# Designing a nanobody against a Streptomyces DUF4352 protein

A phenylalanine stood out among the valines of the binding site, a patch of strands and loops on a DUF4352 domain-containing protein from Streptomyces.

Target sequence: MSVTVVSAKYVTPAEVGTTNKPQGQYVELTLTMKDTGKSPARVMTYGNLKWEDSSTAAQDVTTLEGVGTGASLDTEYKPGQSVTGKLVLDVARKGGVLSYTYTEDPDAEAVFKVKLPSA

Starting nanobody: DVQLVESGGGLVQAGGSLRLSCAASGFTFSDYTMYWGRQAPGKGREWVSGISGDGIIEAYASSVKGRFTISRDNAKNTLYLQMNNLKPEDTALYYCVKGGPGRVIVNPDLDEFDYWGQGTQVTVSS

Folding the sequences together gives this model.
Amino acid sequence: MSVTVVSAKYVTPAEVGTTNKPQGQYVELTLTMKDTGKSPARVMTYGNLKWEDSSTAAQDVTTLEGVGTGASLDTEYKPGQSVTGKLVLDVARKGGVLSYTYTEDPDAEAVFKVKLPSA
Amino acid sequence: DVQLVESGGGLVQAGGSLRLSCAASGFTFSDYTMYWGRQAPGKGREWVSGISGDGIIEAYASSVKGRFTISRDNAKNTLYLQMNNLKPEDTALYYCVKGGPGRVIVNPDLDEFDYWGQGTQVTVSS
């Protein structure tokens, strides 16, 4: 799998079409995921994201389903397939680091981290 | 000519730390993803870590997660690997690899890339 951050920006509920209020700060992360391997791969951001900063130890964060537009990143990719999709996350504060840890293959398990824009 | 020169290897006791450097020249360093790989005696090459050109994306093999930190200084054209809590299993020749622009490949086949450093030896004694 390869990962590219297309954009990361802080958004209001109105900008993403929800009346829900964040407990902290909504961030909209746009990613391109591509299967660069020789076999199918699965991405599952739901339940597999953590957020942390210098003052807060890593905490689970949830993607807001039904918020935003575009294709879901959470699907199976065949070799050469890609998806560009958006996630809206409720993080405690602006800044920090988002971590993704998911694998269907324990021998291929890896972690990637994304630095979020500073405040 | 693309050149990658590693340094900072050595002999260290288990539990110790080392910081590796990779000096890059011959290309616009900040445009390219960079990788660390390693090769233990008698074993194949293993991907360790990667970092995007702008440093926003970092990726790690599970074997080094939480112990190793990749970083880069684009003003100095230098890639780094901070290695903490070293284990005998970390004993290997460590080398940097020039990746492609714009994306970080997680668990790449490093043999598919054209430009490699000569490596720096890390030996961890028990």
């Amino acid at each position: 799998m390869s990962v590219t951050v297309v954009s990361a920006k802080y958004v209001t509920p109105a900008e993403v079409g929800t009346t829900n209020k964040p407990q902290g700060q909504y961030v909209e992360l746009t990613l391109t995921m591509k299967d660069t391997g020789k076999s199918p791969a699965r991405v599952m951001t739901y339940g597999n994201l953590k957020w942390e900063d210098s003052s807060t130890a890593a905490q689970d964060v949830t993607t807001l389903e039904g918020v935003g537009t575009g294709a879901s990143l959470d699907t199976e990719y065949k070799p050469g397939q890609s998806v560009t999709g958006k996630l809206v996350l409720d993080v405690a504060r602006k800044g920090g680091v988002l971590s993704y840890t998911y694998t269907e293959d324990p021998d291929a398990e890896a972690v990637f981290k994304v630095k979020l824009p500073s405040a | 000519d693309v050149q990658l020169v590693e340094s900072g290897g050595g002999l260290v006791q288990a539990g110790g730390s080392l910081r590796l450097s990779c000096a890059a020249s011959g290309f616009t360093f900040s445009d390219y993803t960079m990788y660390w790989g390693r090769q233990a005696p008698g074993k194949g090459r293993e991907w360790v870590s990667g970092i995007s050109g702008d440093g926003i994306i970092e990726a790690y093999a599970s074997s080094v997660k939480g112990r190793f930190t990749i970083s880069r200084d684009n003003a100095k054209n230098t890639l780094y690997l901070q290695m903490n809590n070293l284990k005998p299993e970390d004993t290997a020749l460590y080398y940097c690899v020039k990746g492609g622009p714009g994306r970080v490949i997680v668990n790449p086949d490093l043999d598919e890339f054209d430009y490699w450093g000569q490596g720096t030896q890390v030996t961890v004694s028990s």

All structures and binding changes came from computational predictions, and none was measured. Numbering is sequential along each chain, not by an antibody scheme.

At the start, the binder's CDR2 and adjoining framework made backbone hydrogen bonds with target Glu109, Val111, Lys113 and Lys115. Its CDR3 paired similarly with target Met1 and Val3, and both loops touched the phenylalanine, Phe112.

## Trial 1. Ile56 to Glu

Ile56, in CDR2, shared a backbone hydrogen bond with target Lys115. When Glu was introduced there, predicted binding declined sharply, and the starting design was kept. Glu56 found no stable partner, and binder Gly102 lost its bond to target Thr4. Glutamate can make the same backbone bond as isoleucine, so the contacts left the cause unclear.

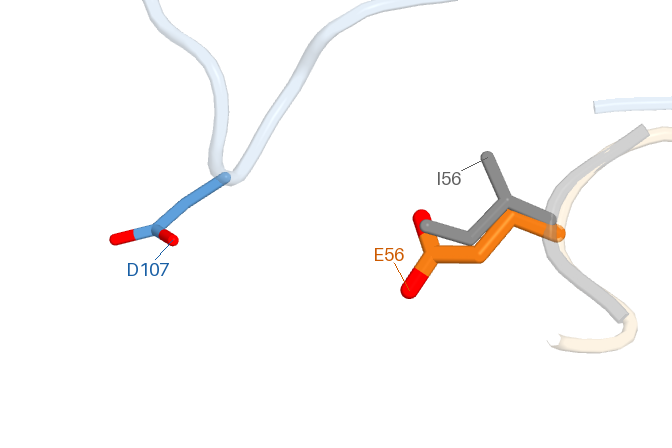
Ile56 (gray) to Glu (orange) with target Asp107 (blue), the old binder overlaid on the new pose. Throughout, dashed lines are the polar contacts of just the one model drawn; the discussion ignores those that don't recur across predictions.

## Trial 2. Arg103 to Lys and Val106 to Met

In CDR3, Arg103 rested against target Ser2, while Val106 bonded to the backbone of target Met1 and touched Phe112. Versus the starting design, this variant was predicted to be the stronger binder, and both mutations were carried forward.

Met106 kept those contacts and added packing against target Met1 and Ala110, while Lys103 sat near the like-charged target Lys34. The longer nonpolar side chain may have outweighed that repulsion, though neither mutation was tested alone.

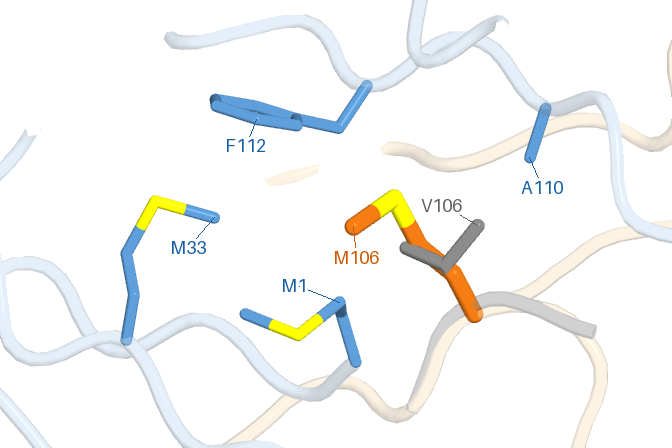
Val106 to Met, with target Met1, Met33, Ala110 and Phe112.

## Trial 3. Ile57 to Leu

Ile57, in CDR2, lay against target Val3, Thr4 and Val5. The Leu variant, set against the best design so far, was a stronger binder in the model and replaced it. Leu57 touched both valines and target Phe112, which binder Ala59 stopped touching. Branching farther from the backbone probably let leucine bridge the nonpolar residues of the two strands.

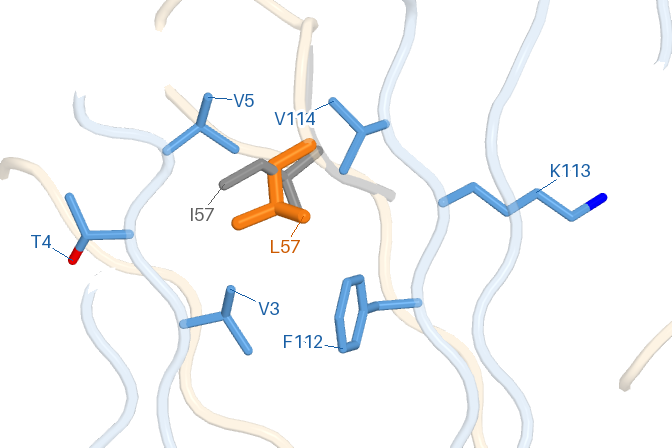
Ile57 to Leu, with target Val3, Thr4, Val5 and Phe112.

## Trial 4. Leu57 to Asp and Asn107 to Ile

Leu57 spanned target Val3, Val5 and Phe112, and CDR3's Asn107 hydrogen-bonded to target Glu109. With both mutations present, the binder's hold was expected to loosen greatly, and neither was kept.

The pose shifted, breaking bonds to target Val3, Glu109 and Lys115. Asp57 retained only target Phe112, while Ile107 met target Tyr102, Ala108 and Ala110. A charge on a nonpolar patch was a plausible cause, but Ile107 may have contributed.

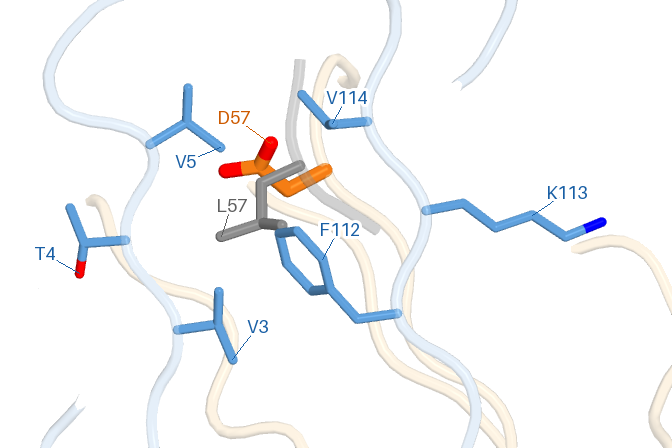
Leu57 to Asp, with target Val3, Val5 and Phe112.

## Trial 5. Ile56 to Val

Ile56 held target Lys115 through the backbone. Computed against the best design so far, the outcome for Val was about flat, and Ile stayed. Val56 preserved the bond and touched target Val5, while binder Glu58 lost its salt bridge to target Lys115. A smaller branched, nonpolar residue apparently sufficed where glutamate had not.

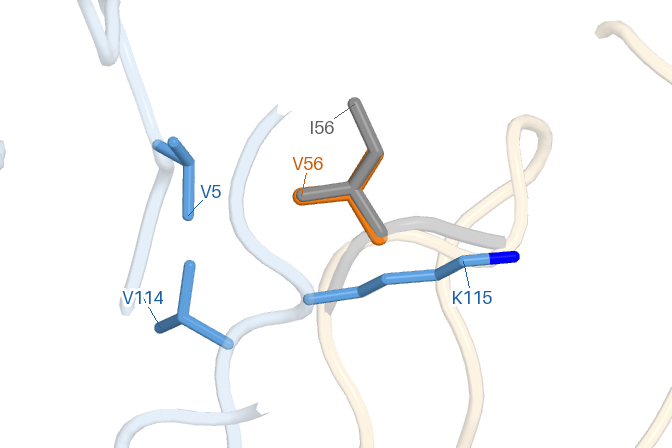
Ile56 to Val, with target Val5, Val114 and Lys115.

## Trial 6. Gly55 to Ser

Gly55, in CDR2, only grazed target Lys115. When Ser was introduced, predicted binding held roughly steady, and the mutation was not adopted. Ser55 was just as peripheral, which probably explained the tolerance. Binder Ile56 and Ala59 gained contact with target Val5 and Phe112, respectively, while binder Glu58 again lost its salt bridge.

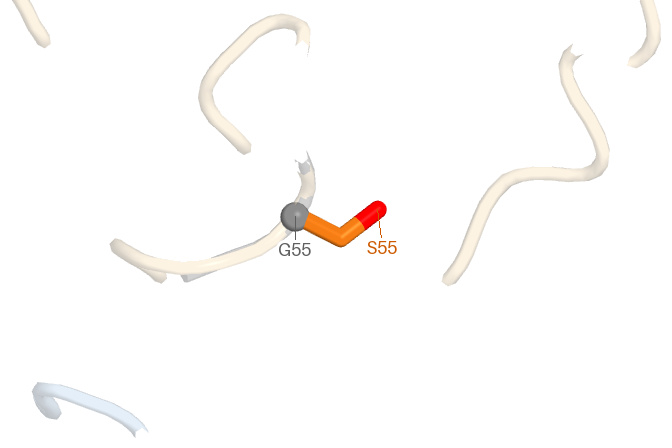
Gly55 to Ser, with no target residue near enough to draw.

## Trial 7. Ile105 to Ser and Met106 to Ile

In CDR3, Ile105 touched target Ser2, and Met106 lay among target Met1, Val3, Ala110 and Phe112. Versus the best design so far, the variant was predicted to bind about equally well and was set aside. Ser105 still touched target Ser2, while Ile106 kept the backbone bond to target Met1 and traded Val3 for Tyr102. Both replacements seemed to do much the same jobs.

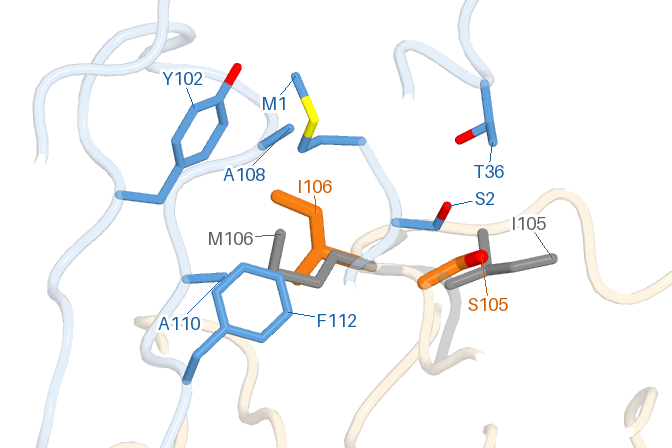
Ile105 to Ser and Met106 to Ile, with target Met1, Ser2, Tyr102 and Phe112.

## Trial 8. Val104 to Thr and Asn107 to His

In CDR3, Val104 paired with the backbone of target Val3, and Asn107 bonded to target Glu109. This variant, set against the best design so far, was a stronger predicted binder, and both mutations were carried forward.

Thr104 hydrogen-bonded to target Thr4. His107 bonded to the backbone of target Met1 and rested against Ala108 and Ala110. Binder Ile105 took over the bond to target Val3, and binder Pro108 met target Ala108, although framework Trp47 and Ser62 lost contacts. CDR3 seemed to have slid by one residue into a better fit, which could not be credited to either mutation alone.

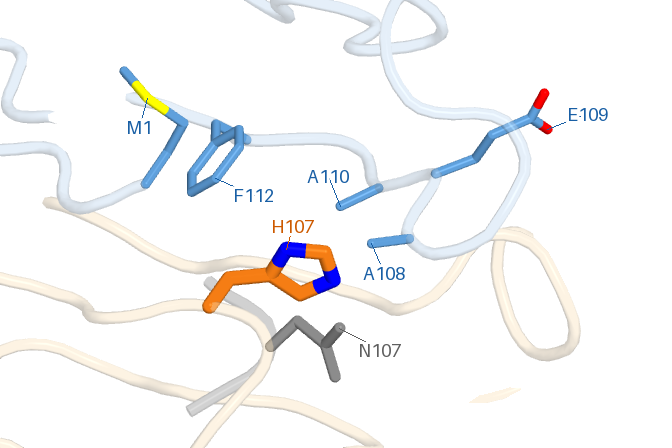
Asn107 to His, with target Met1, Ala108, Glu109 and Ala110.

## Trial 9. Lys103 to Arg and Ile105 to Met

Lys103 skimmed target Val3 through Val6, and Ile105 paired with target Val3. With both mutations present, the binder's hold was expected to stay about the same, and neither was retained. Arg103 gained a backbone bond and packing with target Val5, while Met105 kept its bond and reached target Phe112. Binder Leu57 lost target Val3, perhaps offsetting the gains.

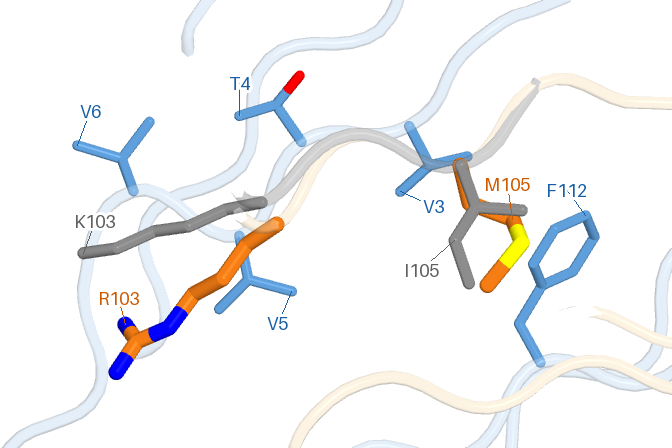
Lys103 to Arg and Ile105 to Met, with target Val3, Val5 and Phe112.

## Trial 10. Ile56 to Val and His107 to Asp

Ile56 bonded to target Lys115, and His107 engaged target Met1, Ala108 and Ala110. Computed against the best design so far, the outcome was strongly negative for binding, and the pair was dropped. No reliable pose emerged. Since Val56 had been tolerated in an earlier design, suspicion fell on Asp107, which removed the ring and may have repelled target Glu109.

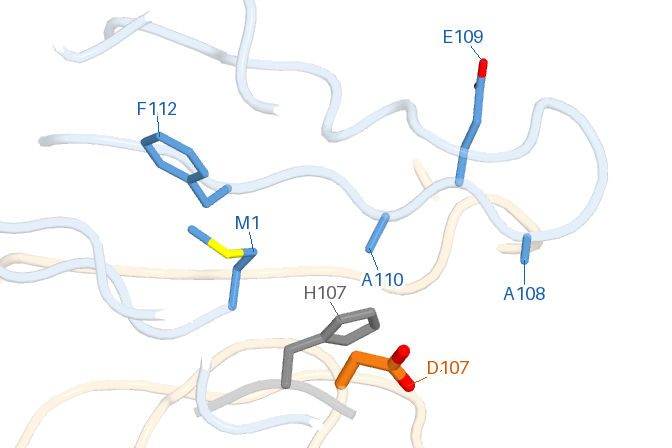
His107 to Asp, with target Met1, Ala108, Glu109 and Ala110.

## Trial 11. Leu57 to Gln

Leu57 sat on target Val3, Val5 and Phe112. When Gln was introduced, predicted binding fell steeply, so Leu remained. The variant could not be placed on the target with confidence. Glutamine is near leucine in size but polar, suggesting that this patch needed a nonpolar partner.

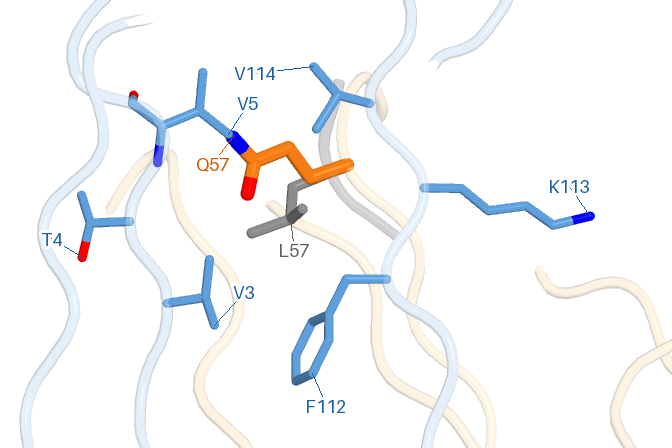
Leu57 to Gln, overlaid on the earlier pose, with target Val3, Val5 and Phe112.

## Trial 12. Pro108 to Val

CDR3's Pro108 leaned on target Ala108. Versus the best design so far, the Val variant was predicted to be much the weaker binder and was discarded. Val108 touched target Thr36 instead, and binder Met106 picked up target Ser2. Proline restricts the backbone, so its ring may have held the loop in a favorable shape.

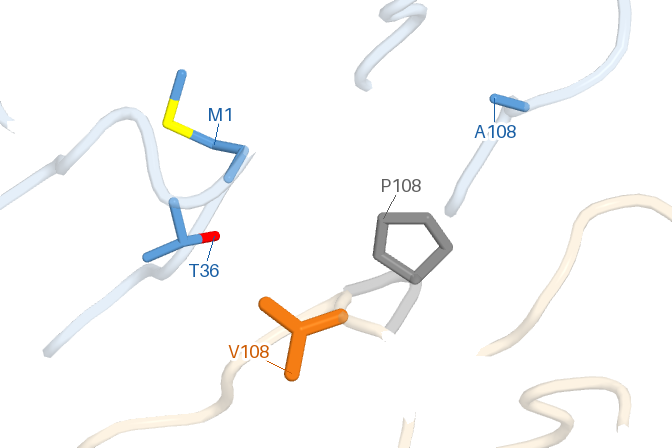
Pro108 to Val, with target Met1, Thr36 and Ala108.

## Trial 13. Ala59 to Val and Thr104 to Ala

CDR2's Ala59 touched target Phe112, and Thr104 bonded to target Thr4. This variant, set against the best design so far, was a far weaker binder in the model and was not kept. Its pose was too uncertain to interpret. Crowding at position 59, loss of the threonine hydroxyl, or both could have been responsible.

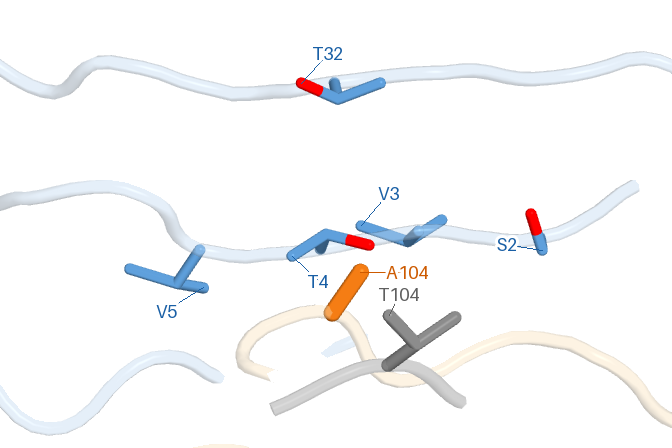
Thr104 to Ala, overlaid on the earlier pose, with target Ser2, Val3 and Thr4.

## Trial 14. Gly55 to Tyr and Glu58 to Asp

In CDR2, Gly55 brushed target Lys115, while Glu58 formed a salt bridge with that lysine and a backbone bond with target Lys113. With both mutations present, the binder's hold was expected to loosen greatly, and both were rejected. The model gave no dependable pose. Losing the salt bridge had cost little before, so tyrosine's bulk was a reasonable suspect, though the shorter aspartate could not be excluded.

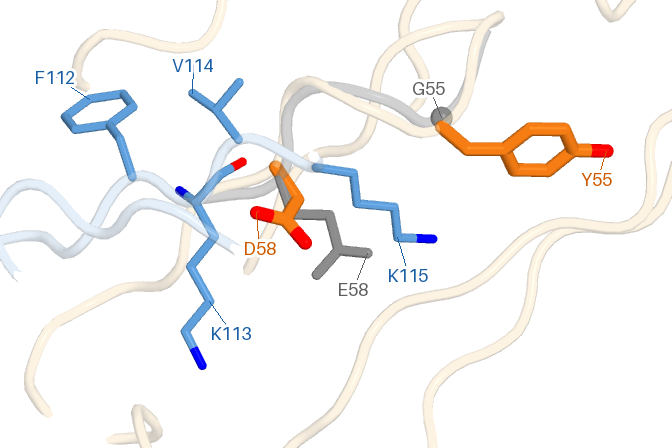
Gly55 to Tyr and Glu58 to Asp, overlaid on the earlier pose, with target Lys113 and Lys115.

## Trial 15. Ile56 to Leu and Leu57 to Ile

Ile56 bonded to target Lys115, and Leu57 covered target Val3, Val5 and Phe112. Computed against the best design so far, the swap was strongly negative for binding and was dropped. Leu56 kept its bond, but Ile57 reached only target Thr4 and Val5, and binder His107 and Pro108 lost packing. Withdrawal from target Phe112 probably mattered, consistent with trial 3, although Leu56 was never tested alone.

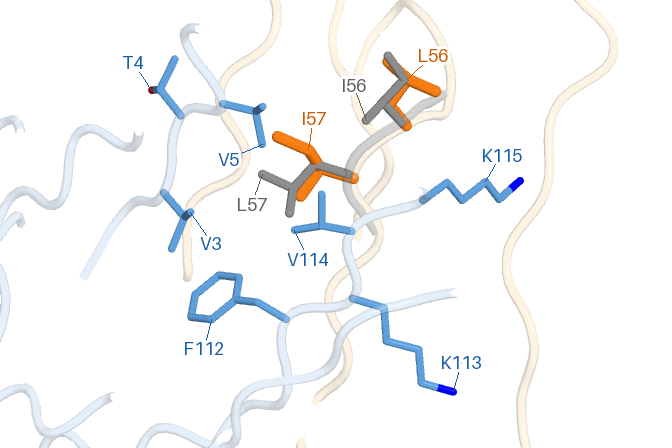
Ile56 to Leu and Leu57 to Ile, with target Val3, Val5, Phe112 and Lys115.

## Trial 16. Ala59 to Leu and Thr104 to Leu

Ala59 met target Phe112, and Thr104 bonded to target Thr4. When both leucines were introduced, predicted binding declined sharply, and neither was kept. Leu59 made only glancing contact, Leu104 took the bond to target Val3 from binder Ile105, and binder His107 lost target Met1. CDR3 appeared to have slipped back to its earlier alignment, through either mutation or both.

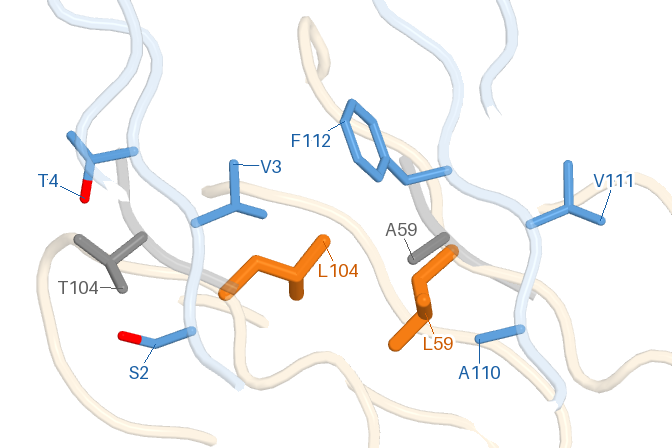
Ala59 to Leu and Thr104 to Leu, with target Val3, Thr4 and Phe112.

## What this target wants from a binder

The best design overall came from trial 8 and was predicted to bind far better than the start, with a confidently modelled interface. It carried Ile57 to Leu, Arg103 to Lys, Val104 to Thr, Val106 to Met and Asn107 to His.

Final sequence: DVQLVESGGGLVQAGGSLRLSCAASGFTFSDYTMYWGRQAPGKGREWVSGISGDGILEAYASSVKGRFTISRDNAKNTLYLQMNNLKPEDTALYYCVKGGPGKTIMHPDLDEFDYWGQGTQVTVSS

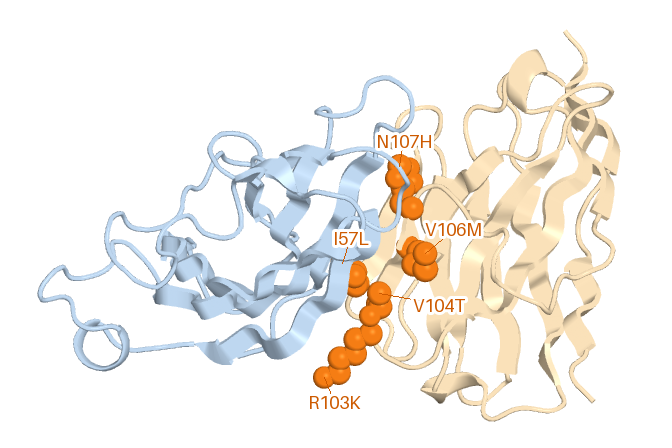
The final complex, with the target pale blue, the binder pale orange and the side chains changed from the start as orange spheres.

The predictions favored backbone pairing along two target strands, with nonpolar packing between them. Binder Ile56, Glu58, Tyr60 and Ser62 followed the target from Lys115 to Glu109, while binder Ile105 and His107 paired with target Val3 and Met1. The clearest side-chain preference was leucine at binder position 57, against target Val3, Val5 and Phe112.

Elsewhere on the binder, the predictions favored Ile or Val at 56, Gly or Ser at 55, and Pro at 108. Paired mutations gave less certain support to a small Ala59, a hydrogen-bonding Thr104 and the ring of His107. Positions 103, 105 and 106 seemed more permissive, with Met106 ending up against target Thr36.

The changes to avoid were Glu at 56, polar or charged residues at 57 and Val at 108, along with, more tentatively, Asp at 58 or 107, added bulk at 55 or 59, and loss of the hydroxyl at 104.